Design review: a minibinder against a PaaI family thioesterase

The target is a PaaI family thioesterase from a Chrysiogenetes bacterium.

Target sequence: MSKHANNPAVAYFPGVPFHQHLGVEILETADDYVKMRLPHKKELTGGGDAYHGGVVASLMDCAGSLACYCGHDLSKGFRGSTVTLTIQYISAARGENLIAEGQVNKRGKELIFSDVTITTESEGRLIAKGVLVYRLV

Starting binder, a 67-residue minibinder: SSMTEEEREERREELIEEFRNLKKQIRIIERQMAKSNDPDESEQGMQFIRAMVKRLREIKKELRRLQ

In silico complex, binder last:
Amino acid sequence: MSKHANNPAVAYFPGVPFHQHLGVEILETADDYVKMRLPHKKELTGGGDAYHGGVVASLMDCAGSLACYCGHDLSKGFRGSTVTLTIQYISAARGENLIAEGQVNKRGKELIFSDVTITTESEGRLIAKGVLVYRLV
Amino acid sequence: SSMTEEEREERREELIEEFRNLKKQIRIIERQMAKSNDPDESEQGMQFIRAMVKRLREIKKELRRLQ
Repeated sequence: MSKHANNPAVAYFPGVPFHQHLGVEILETADDYVKMRLPHKKELTGGGDAYHGGVVASLMDCAGSLACYCGHDLSKGFRGSTVTLTIQYISAARGENLIAEGQVNKRGKELIFSDVTITTESEGRLIAKGVLVYRLV
Repeated sequence: SSMTEEEREERREELIEEFRNLKKQIRIIERQMAKSNDPDESEQGMQFIRAMVKRLREIKKELRRLQ
């Protein structure tokens, strides 16, 4: 079983109203890592029936930030905030679920650096990639 | 029910382990909050504890159903 299934941030995540609005699901957690699914909904589309760019950014923030909590030593503090999100929008996606994978690259004293990739669930086509800097104190 | 007895026992063991780990995490957060002078940290800690307590209640209910 995943050791992070009972992490406090993982337990908290599904109750956040915005996460419920998105419909984002946690599929897997491990040290420094999270995998999420965003089930497709018409309400999440922008121009040309593609996912709205703000939705893609929101999914990226969700995966990157939760990954920072996975394996984090809570005795060092647990108040978190996104400092920077840099995203490359590579391809549009239409009418299908998205998969986001967040991976921590470095845990500094206060700042944690993670990468996120977003792909289509059916064929793994790259939709976006980004870098998140997260302050966790 | 569609669960076998082996599946029920495996599920019980998973829930008991989750329960123990959640209680451990609550104690860690409580200790950090007791040392903190930061109201934002205390508020985040309470939000985490609420989420974990809710899950603990759900686990207790499910364990009773699996008796």

Every structure and every binding outcome below is computed from modelled complexes of the two proteins; none is a laboratory measurement.

1. The first design makes one swap in the starting binder, I29V. Position 29 is in the binder's helix 1, where the isoleucine touches the target's P8 and F78. The swap is predicted to be advantageous, so V29 is carried forward and this design becomes the incumbent. V29 keeps F78 but gives up P8. Elsewhere, the binder's Q32 now also reaches the target's G77, and the side chain of E41 hydrogen-bonds to the backbone of F78. The shorter valine may simply suit the space beside F78 better, though the contacts don't settle the matter.

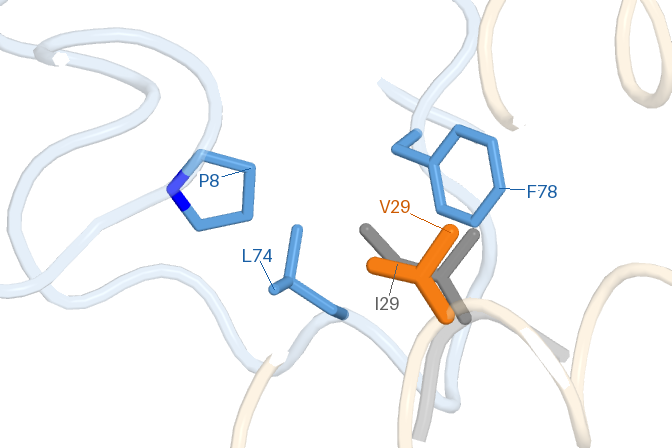
Close-up of I29V, with the old side chain in gray, the new one in orange and the target's P8, L74 and F78 in blue. These views use one predicted model apiece and draw its polar contacts as dashes; the text goes by what most predictions agree on, which may be fewer bonds.

2. The next design tests A51Y. A51 is in the binder's helix 2, a small residue resting against the target's A11 and Y12. Tyrosine here is predicted to be damaging, and the incumbent stands with A51 in place. Y51 still touches A11 and Y12 and adds G15, while the binder's I28 picks up S75. Against that, Q47 loses its hydrogen bond to Y12. A likely reason is size: the bulky ring gains surface of its own but seems to crowd a neighbor out of a polar contact.

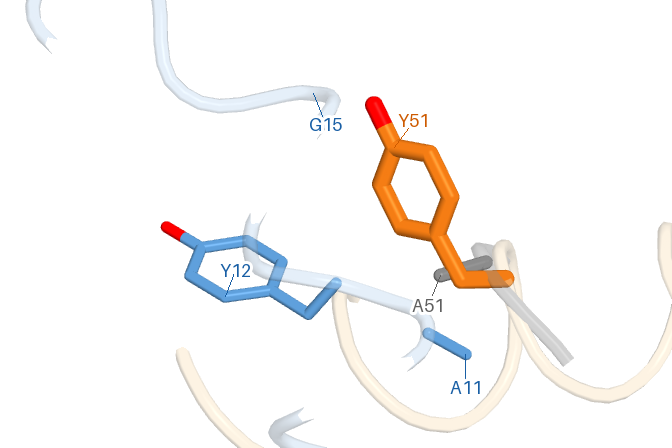
Close-up of A51Y beside the target's A11, Y12 and G15.

3. Q47L replaces a polar side chain with a greasy one of similar size. Q47 sits in the binder's helix 2, where it both packs against the target's Y12 and hydrogen-bonds to it. The swap is predicted to be tolerated, with no clear change in either direction, and the incumbent keeps Q47. L47 still packs against Y12 but cannot make the hydrogen bond. The packing probably makes up for much of that loss, since a tyrosine offers an aromatic face as well as a polar group.

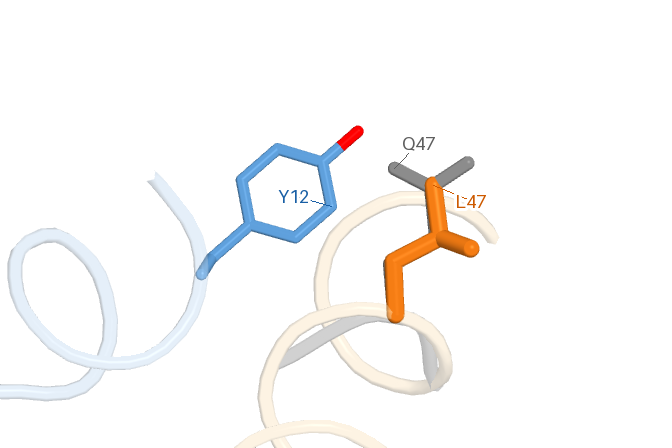
Close-up of Q47L beside the target's Y12.

4. Q44T shortens a side chain in the middle of the binder's helix 2. Q44 lies against the target's F78, a residue that several binder side chains share. The swap is predicted to be damaging, so Q44 stays in the incumbent. T44 still touches F78, and the only other change listed is a new contact between the binder's E17 and the target's M1, far along the chain from this site. The smaller threonine probably covers less of the phenylalanine, although the contact itself survives.

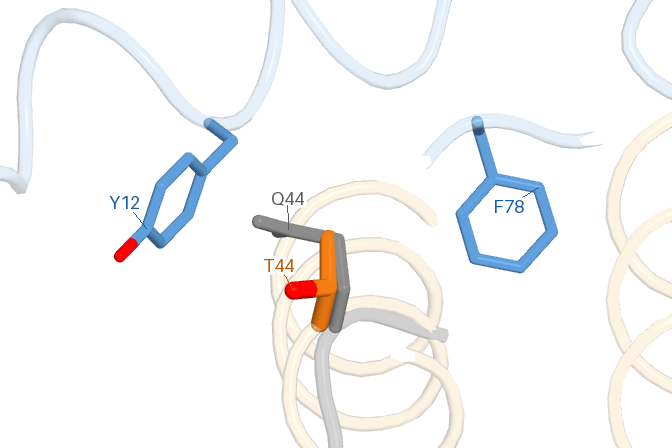
Close-up of Q44T beside the target's Y12 and F78.

5. I28V trims one carbon from a nonpolar residue in the binder's helix 1. I28 packs against the target's L74. The swap is predicted to be tolerated, about level with the incumbent, which keeps I28. V28 holds the same contact with L74, and the binder's E14 gains one with the target's M1. Both side chains are nonpolar and close in shape, which is likely why a leucine partner accepts either.

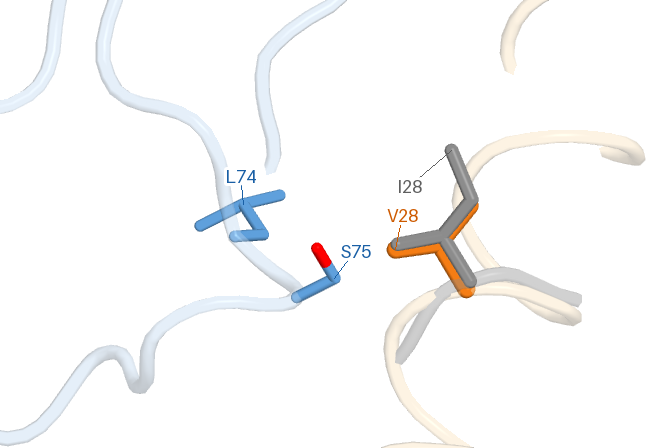
Close-up of I28V beside the target's L74 and S75.

6. This design combines three swaps: D38N, E41S and A51L. D38, in the loop between the binder's helices, forms a salt bridge with the target's R79. E41, in helix 2, packs on F78 and R79 and hydrogen-bonds to the F78 backbone. A51 rests on A11 and Y12. Together the swaps are predicted to be damaging, and none is carried forward. N38 has almost no contact left with R79, S41 offers R79 a hydrogen bond but loses F78, and L51 keeps both of its partners. I28 gains S75, while N21 loses N6. Removing two negative charges near an arginine is a plausible cause, but the three effects cannot be separated.

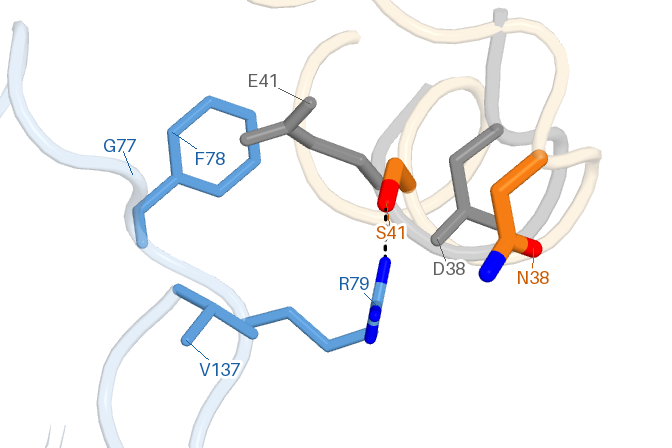
Close-up of E41S and D38N beside the target's G77, F78, R79 and V137.

7. E18D shortens an acidic side chain in the binder's helix 1 while keeping its charge. E18 packs against the target's H4, near the start of the target chain. The swap is predicted to be tolerated, and the incumbent retains E18. D18 loses H4 and makes only marginal contact with K3 and N6, while the binder's I28 gains S75. The contact with H4 therefore seems to carry little weight, at least while the negative charge remains.

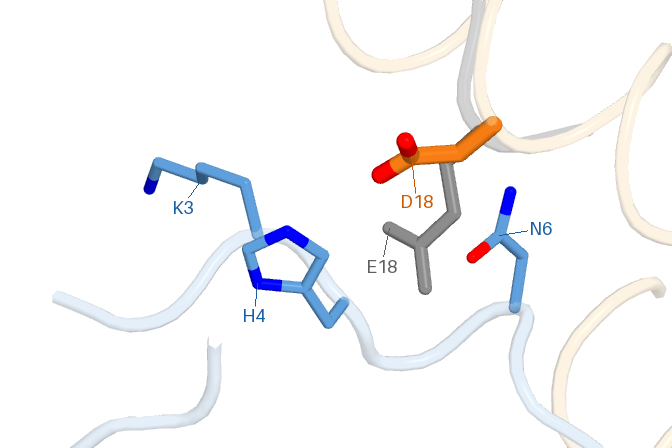
Close-up of E18D beside the target's K3, H4 and N6.

8. Three swaps in the binder's helix 2 come together here: Q44W, F48V and M52I. Q44 packs on the target's F78, and M52 on P8. F48 is the broadest contact of the three, touching P8, A9, Y12, Y69 and F78. The combination is predicted to be severely damaging, and the incumbent is unchanged. The model no longer places the binder reliably, so no new contacts can be read for W44, V48 or I52. Losing the large aromatic ring at 48 is one possible cause, but this design cannot separate it from the other two swaps.

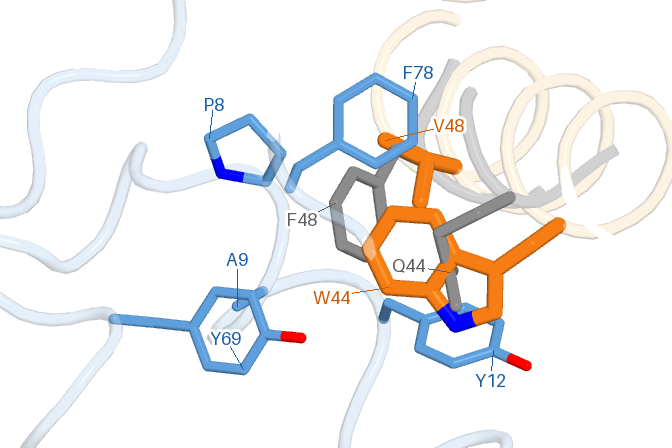
Close-up of F48V and Q44W beside the target's P8, A9, Y12, Y69 and F78.

9. Q44M returns to position 44 alone, replacing the glutamine that lies against the target's F78 with a nonpolar side chain of similar length. The swap is predicted to be tolerated, level with the incumbent, and Q44 remains. M44 keeps F78 and also reaches Y12. Set beside the shorter threonine tried earlier, this suggests that length matters more here than polarity, since both longer side chains can lie along the phenylalanine.

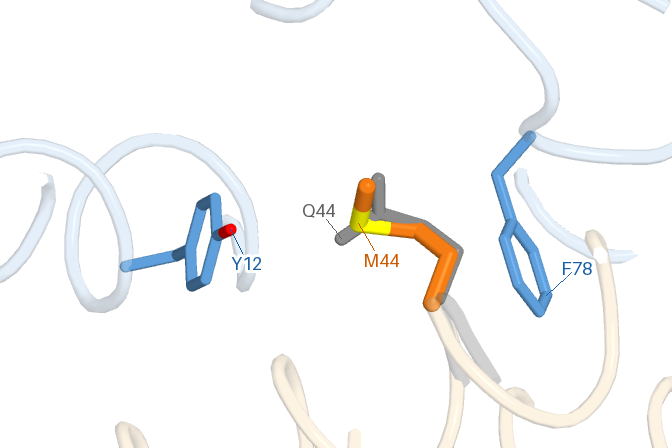
Close-up of Q44M beside the target's Y12 and F78.

10. A51F puts another aromatic ring at position 51, where the incumbent's alanine rests on the target's A11 and Y12. It is predicted to be severely damaging, and A51 stays. The model finds no dependable placement for this binder, so the contacts of F51 are unknown. As with tyrosine at the same position, bulk is the likeliest problem: a small residue appears to let helix 2 lie close to the target, and a large ring may not.

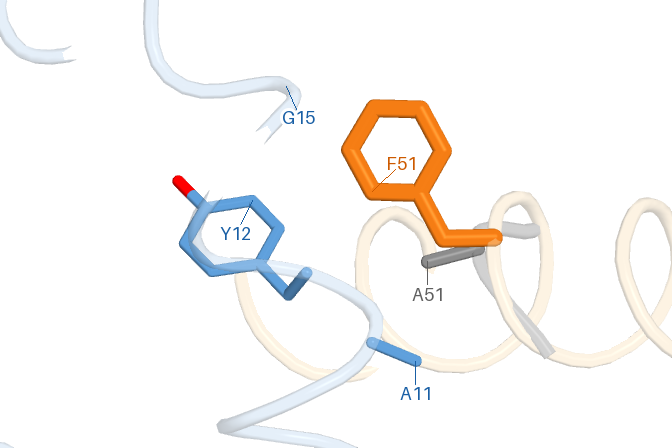
Close-up of A51F beside the target's A11, Y12 and G15.

11. Q32V exchanges a polar side chain for a smaller nonpolar one in the binder's helix 1. In the incumbent, Q32 touches the target's G77 and F78. The swap is predicted to be advantageous, so V32 joins V29 in the new incumbent. V32 keeps F78 and trades G77 for S75. Nearby, I28 also gains S75, and E41 now forms a salt bridge with R79. A nonpolar side chain is a natural partner for F78, and that may be part of the gain, alongside the changes at I28 and E41.

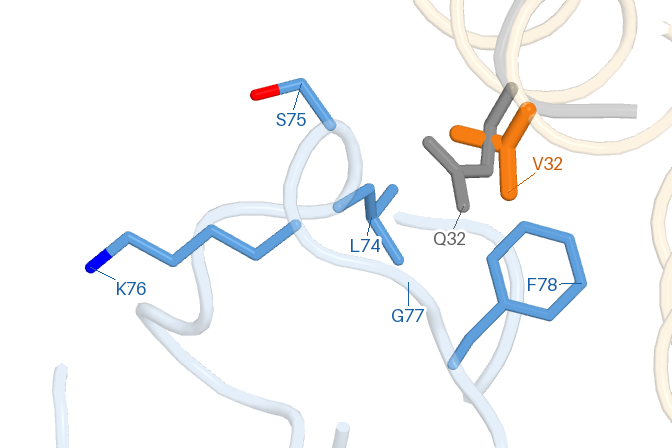
Close-up of Q32V beside the target's L74, S75, K76, G77 and F78.

12. Three swaps are made at once: E18H, V29L and Q47M. In the incumbent, E18 packs on the target's N6, V29 on F78, and Q47 both packs on and hydrogen-bonds to Y12. The set is predicted to be damaging, and the incumbent holds. H18 still packs on N6, now with a hydrogen bond from its own backbone. L29 touches P8 as well as F78, and M47 keeps only the packing on Y12. Q44 gains a hydrogen bond to Y69 and F48 gains packing there, but E41 loses its bond to the F78 backbone. The lost polar contacts may outweigh the new ones; which swap is responsible remains open.

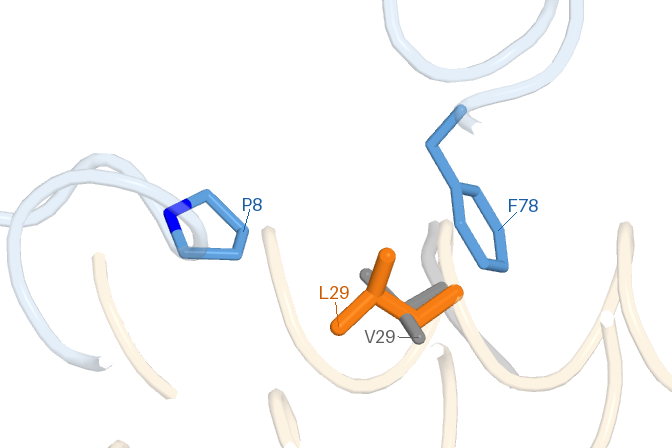
Close-up of V29L beside the target's P8 and F78.

13. V32R places a long, positively charged side chain where the incumbent's valine packs on the target's S75 and F78. The swap is predicted to be damaging, so V32 is kept. R32 does find partners: it packs on G77 and F78 and hydrogen-bonds to the backbone of V137. F48 also gains Y69, but E41 loses its hydrogen bond to the F78 backbone. The likely lesson is that a large, charged group suits this spot beside F78 less well than a compact nonpolar one, even when it makes a new polar contact.

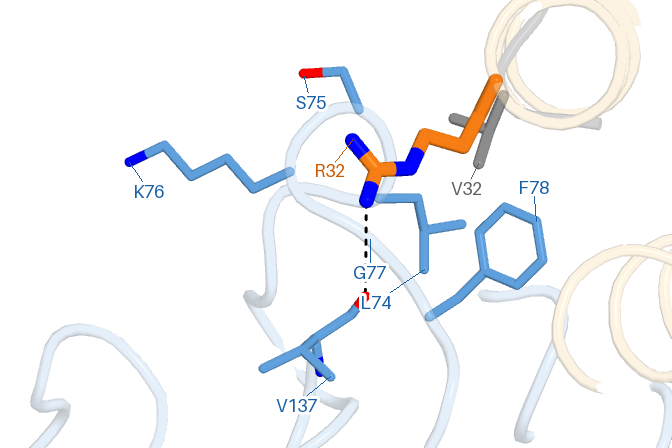
Close-up of V32R beside the target's L74, S75, K76, G77, F78 and V137.

14. D40E lengthens an acidic side chain near the start of the binder's helix 2. D40 has no steady contact with the target in the incumbent. The swap is predicted to be tolerated, and D40 remains. E40 makes no steady contact either; the one difference listed is that F48 now packs on Y69. With the charge preserved and the side chain away from the target, little change is what one would expect.

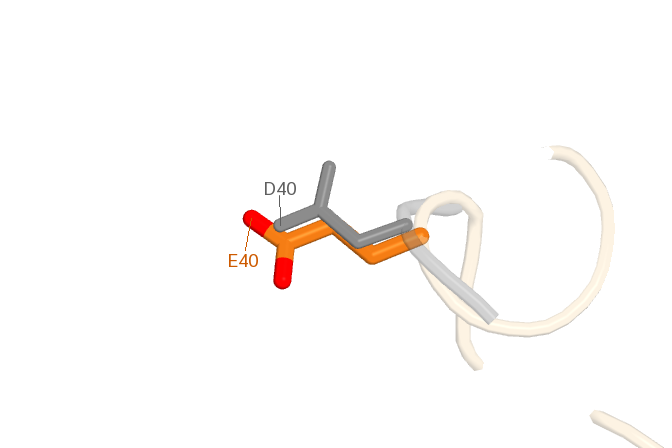
Close-up of D40E, with no target residue close enough to be drawn.

15. F48D replaces the binder's central aromatic residue with a small, charged one. In the incumbent, F48 packs on the target's P8, A9, Y12 and F78. On its own, this swap is predicted to be severely damaging, and F48 stays. The model gives no trustworthy position for the altered binder, so D48 has no contacts to report. The chemistry offers a ready explanation: a negative charge is a poor substitute for an aromatic ring among largely nonpolar and aromatic neighbors.

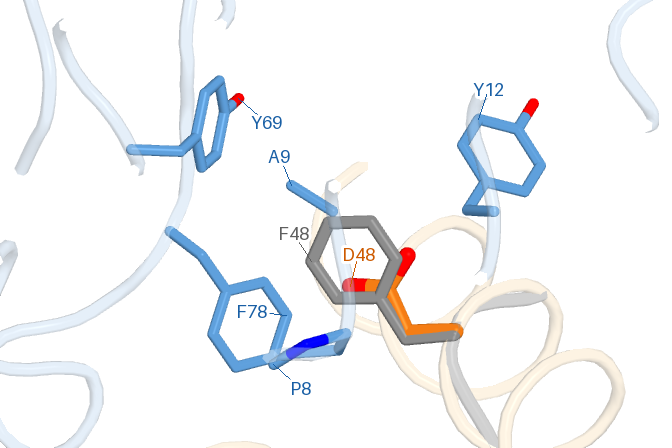
Close-up of F48D, laid onto the incumbent's pose, beside the target's P8, A9, Y12, Y69 and F78.

16. G45A adds a single methyl group in the binder's helix 2. G45 comes near the target's F78 but makes only a marginal contact. The swap is predicted to be damaging, and the incumbent keeps its glycine. A45 now packs on F78, yet D38 loses its packing on R79 and E41 loses its hydrogen bond to the F78 backbone. Even a small addition may shift the helix enough to disturb its neighbors, so a new contact is not a gain in itself.

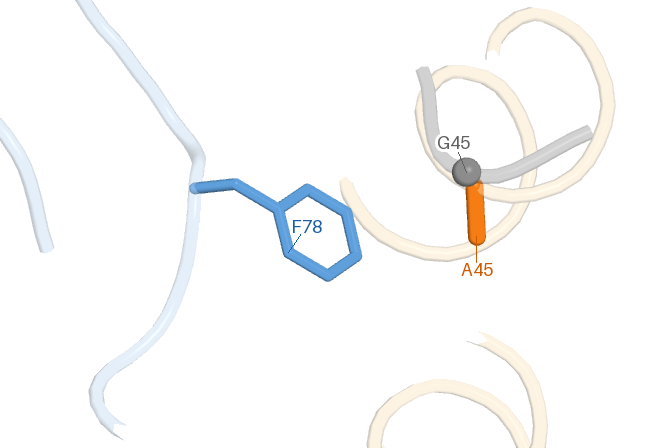
Close-up of G45A beside the target's F78.

17. E18N, E41D and F48L are combined. In the incumbent, E18 packs on the target's N6. E41 packs on F78 and R79, with a salt bridge to R79 and a hydrogen bond to the F78 backbone. F48 covers P8, A9, Y12 and F78. The trio is predicted to be severely damaging, and all three original residues stay. N18 gains a hydrogen bond to N6, and Q44 gains R79. D41 keeps the salt bridge but loses F78 entirely, while L48 loses A9. The shorter acid and the missing aromatic ring are both plausible causes, and the design cannot divide the blame.

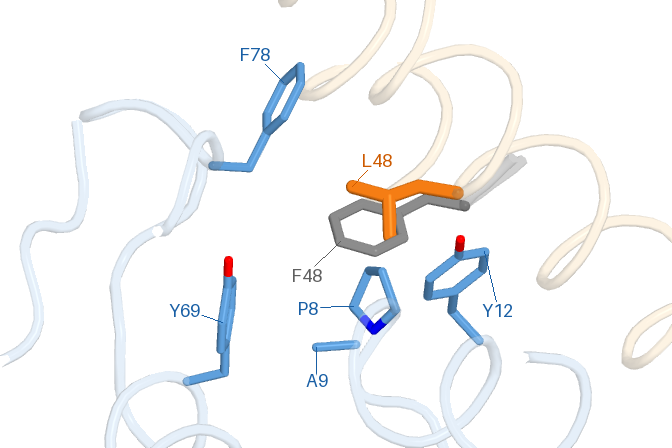
Close-up of F48L beside the target's P8, A9, Y12, Y69 and F78.

18. Another three-part design brings in L22Y, E41Q and S42I. In the incumbent, neither L22 in helix 1 nor S42 in helix 2 has a steady target contact, while E41 holds F78 and R79 as before. Together the swaps are predicted to be advantageous, and all three join V29 and V32 in the new incumbent. Y22 packs on A5, N6, N7 and A11 and hydrogen-bonds to the backbones of A5 and N7. Q41 gives up the salt bridge but hydrogen-bonds to the backbones of F78, R79 and V137. I42 still touches nothing steadily. Q25 gains N6 and L74, and D40 gains R79. The new tyrosine contacts are a likely contributor, though the credit cannot be assigned to any one swap.

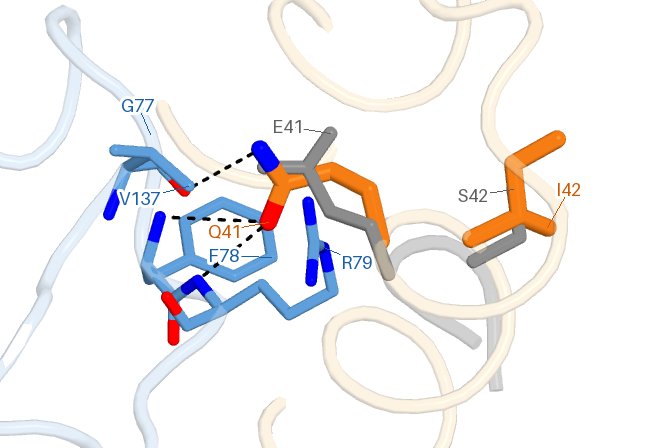
Close-up of E41Q and S42I beside the target's G77, F78, R79 and V137.

19. S36T adds a methyl group in the loop between the binder's helices, where S36 has no steady contact with the target. The swap is predicted to be tolerated, and the incumbent keeps S36. T36 makes no steady contact either, although the binder's N21 gains a hydrogen bond to the backbone of N6. The two side chains are similar and both sit away from the target, which fits the small effect.

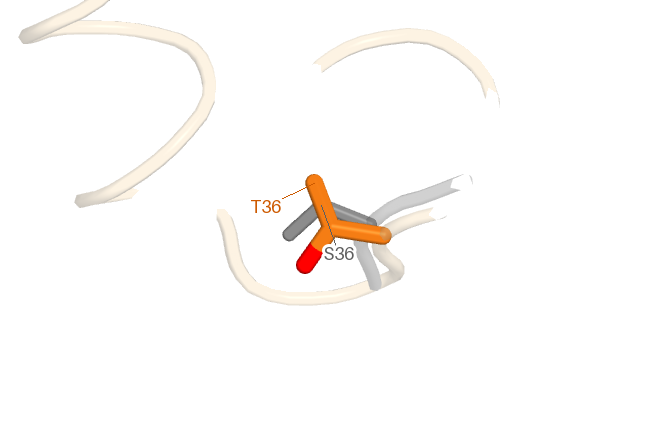
Close-up of S36T, with no target residue close enough to be drawn.

The best design overall is the incumbent from design 18, which carries L22Y, I29V, Q32V, E41Q and S42I. It is predicted to be a large improvement on the starting binder, with a confidently modelled interface.

Final binder sequence: SSMTEEEREERREELIEEFRNYKKQIRIVERVMAKSNDPDQIEQGMQFIRAMVKRLREIKKELRRLQ

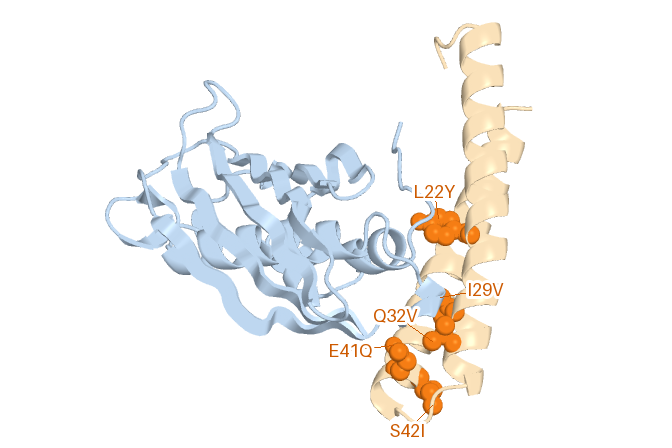
The whole final complex, with the target in pale blue, the binder in pale orange and the side chains that differ from the start as orange spheres.

What this target wants from a binder, as far as the predictions go, is a pair of helices closing around F78, with Y12 and P8 alongside. Position 48 appears to be the anchor. They favor keeping phenylalanine there: aspartate alone is severely damaging, and valine and leucine each appear only in combinations that fare just as badly. Next to it, position 51 should stay small, since both aromatic rings tried there do harm and leucine appears only in a losing combination. Glycine is favored at 45, where even alanine costs something.

On helix 1, the predictions favor compact nonpolar side chains facing F78 and S75. Valine beats glutamine and arginine at 32, and it beats isoleucine at 29. Position 28 accepts isoleucine or valine against L74. At 44 the need is for length, met by glutamine or methionine but not by threonine. At 47, glutamine and leucine do equally well against Y12.

Around R79, an acid at 38 is a sensible choice, though its removal was tested only alongside other swaps. At 41, glutamine reaching several backbone groups belongs to the best design, while serine and aspartate appear only in losing sets. Tyrosine at 22 is promising for the stretch from A5 to N7, with the same caution about shared credit.

The things to avoid are charge at the aromatic center, bulk where helix 2 lies close, and the assumption that an added contact is always a gain.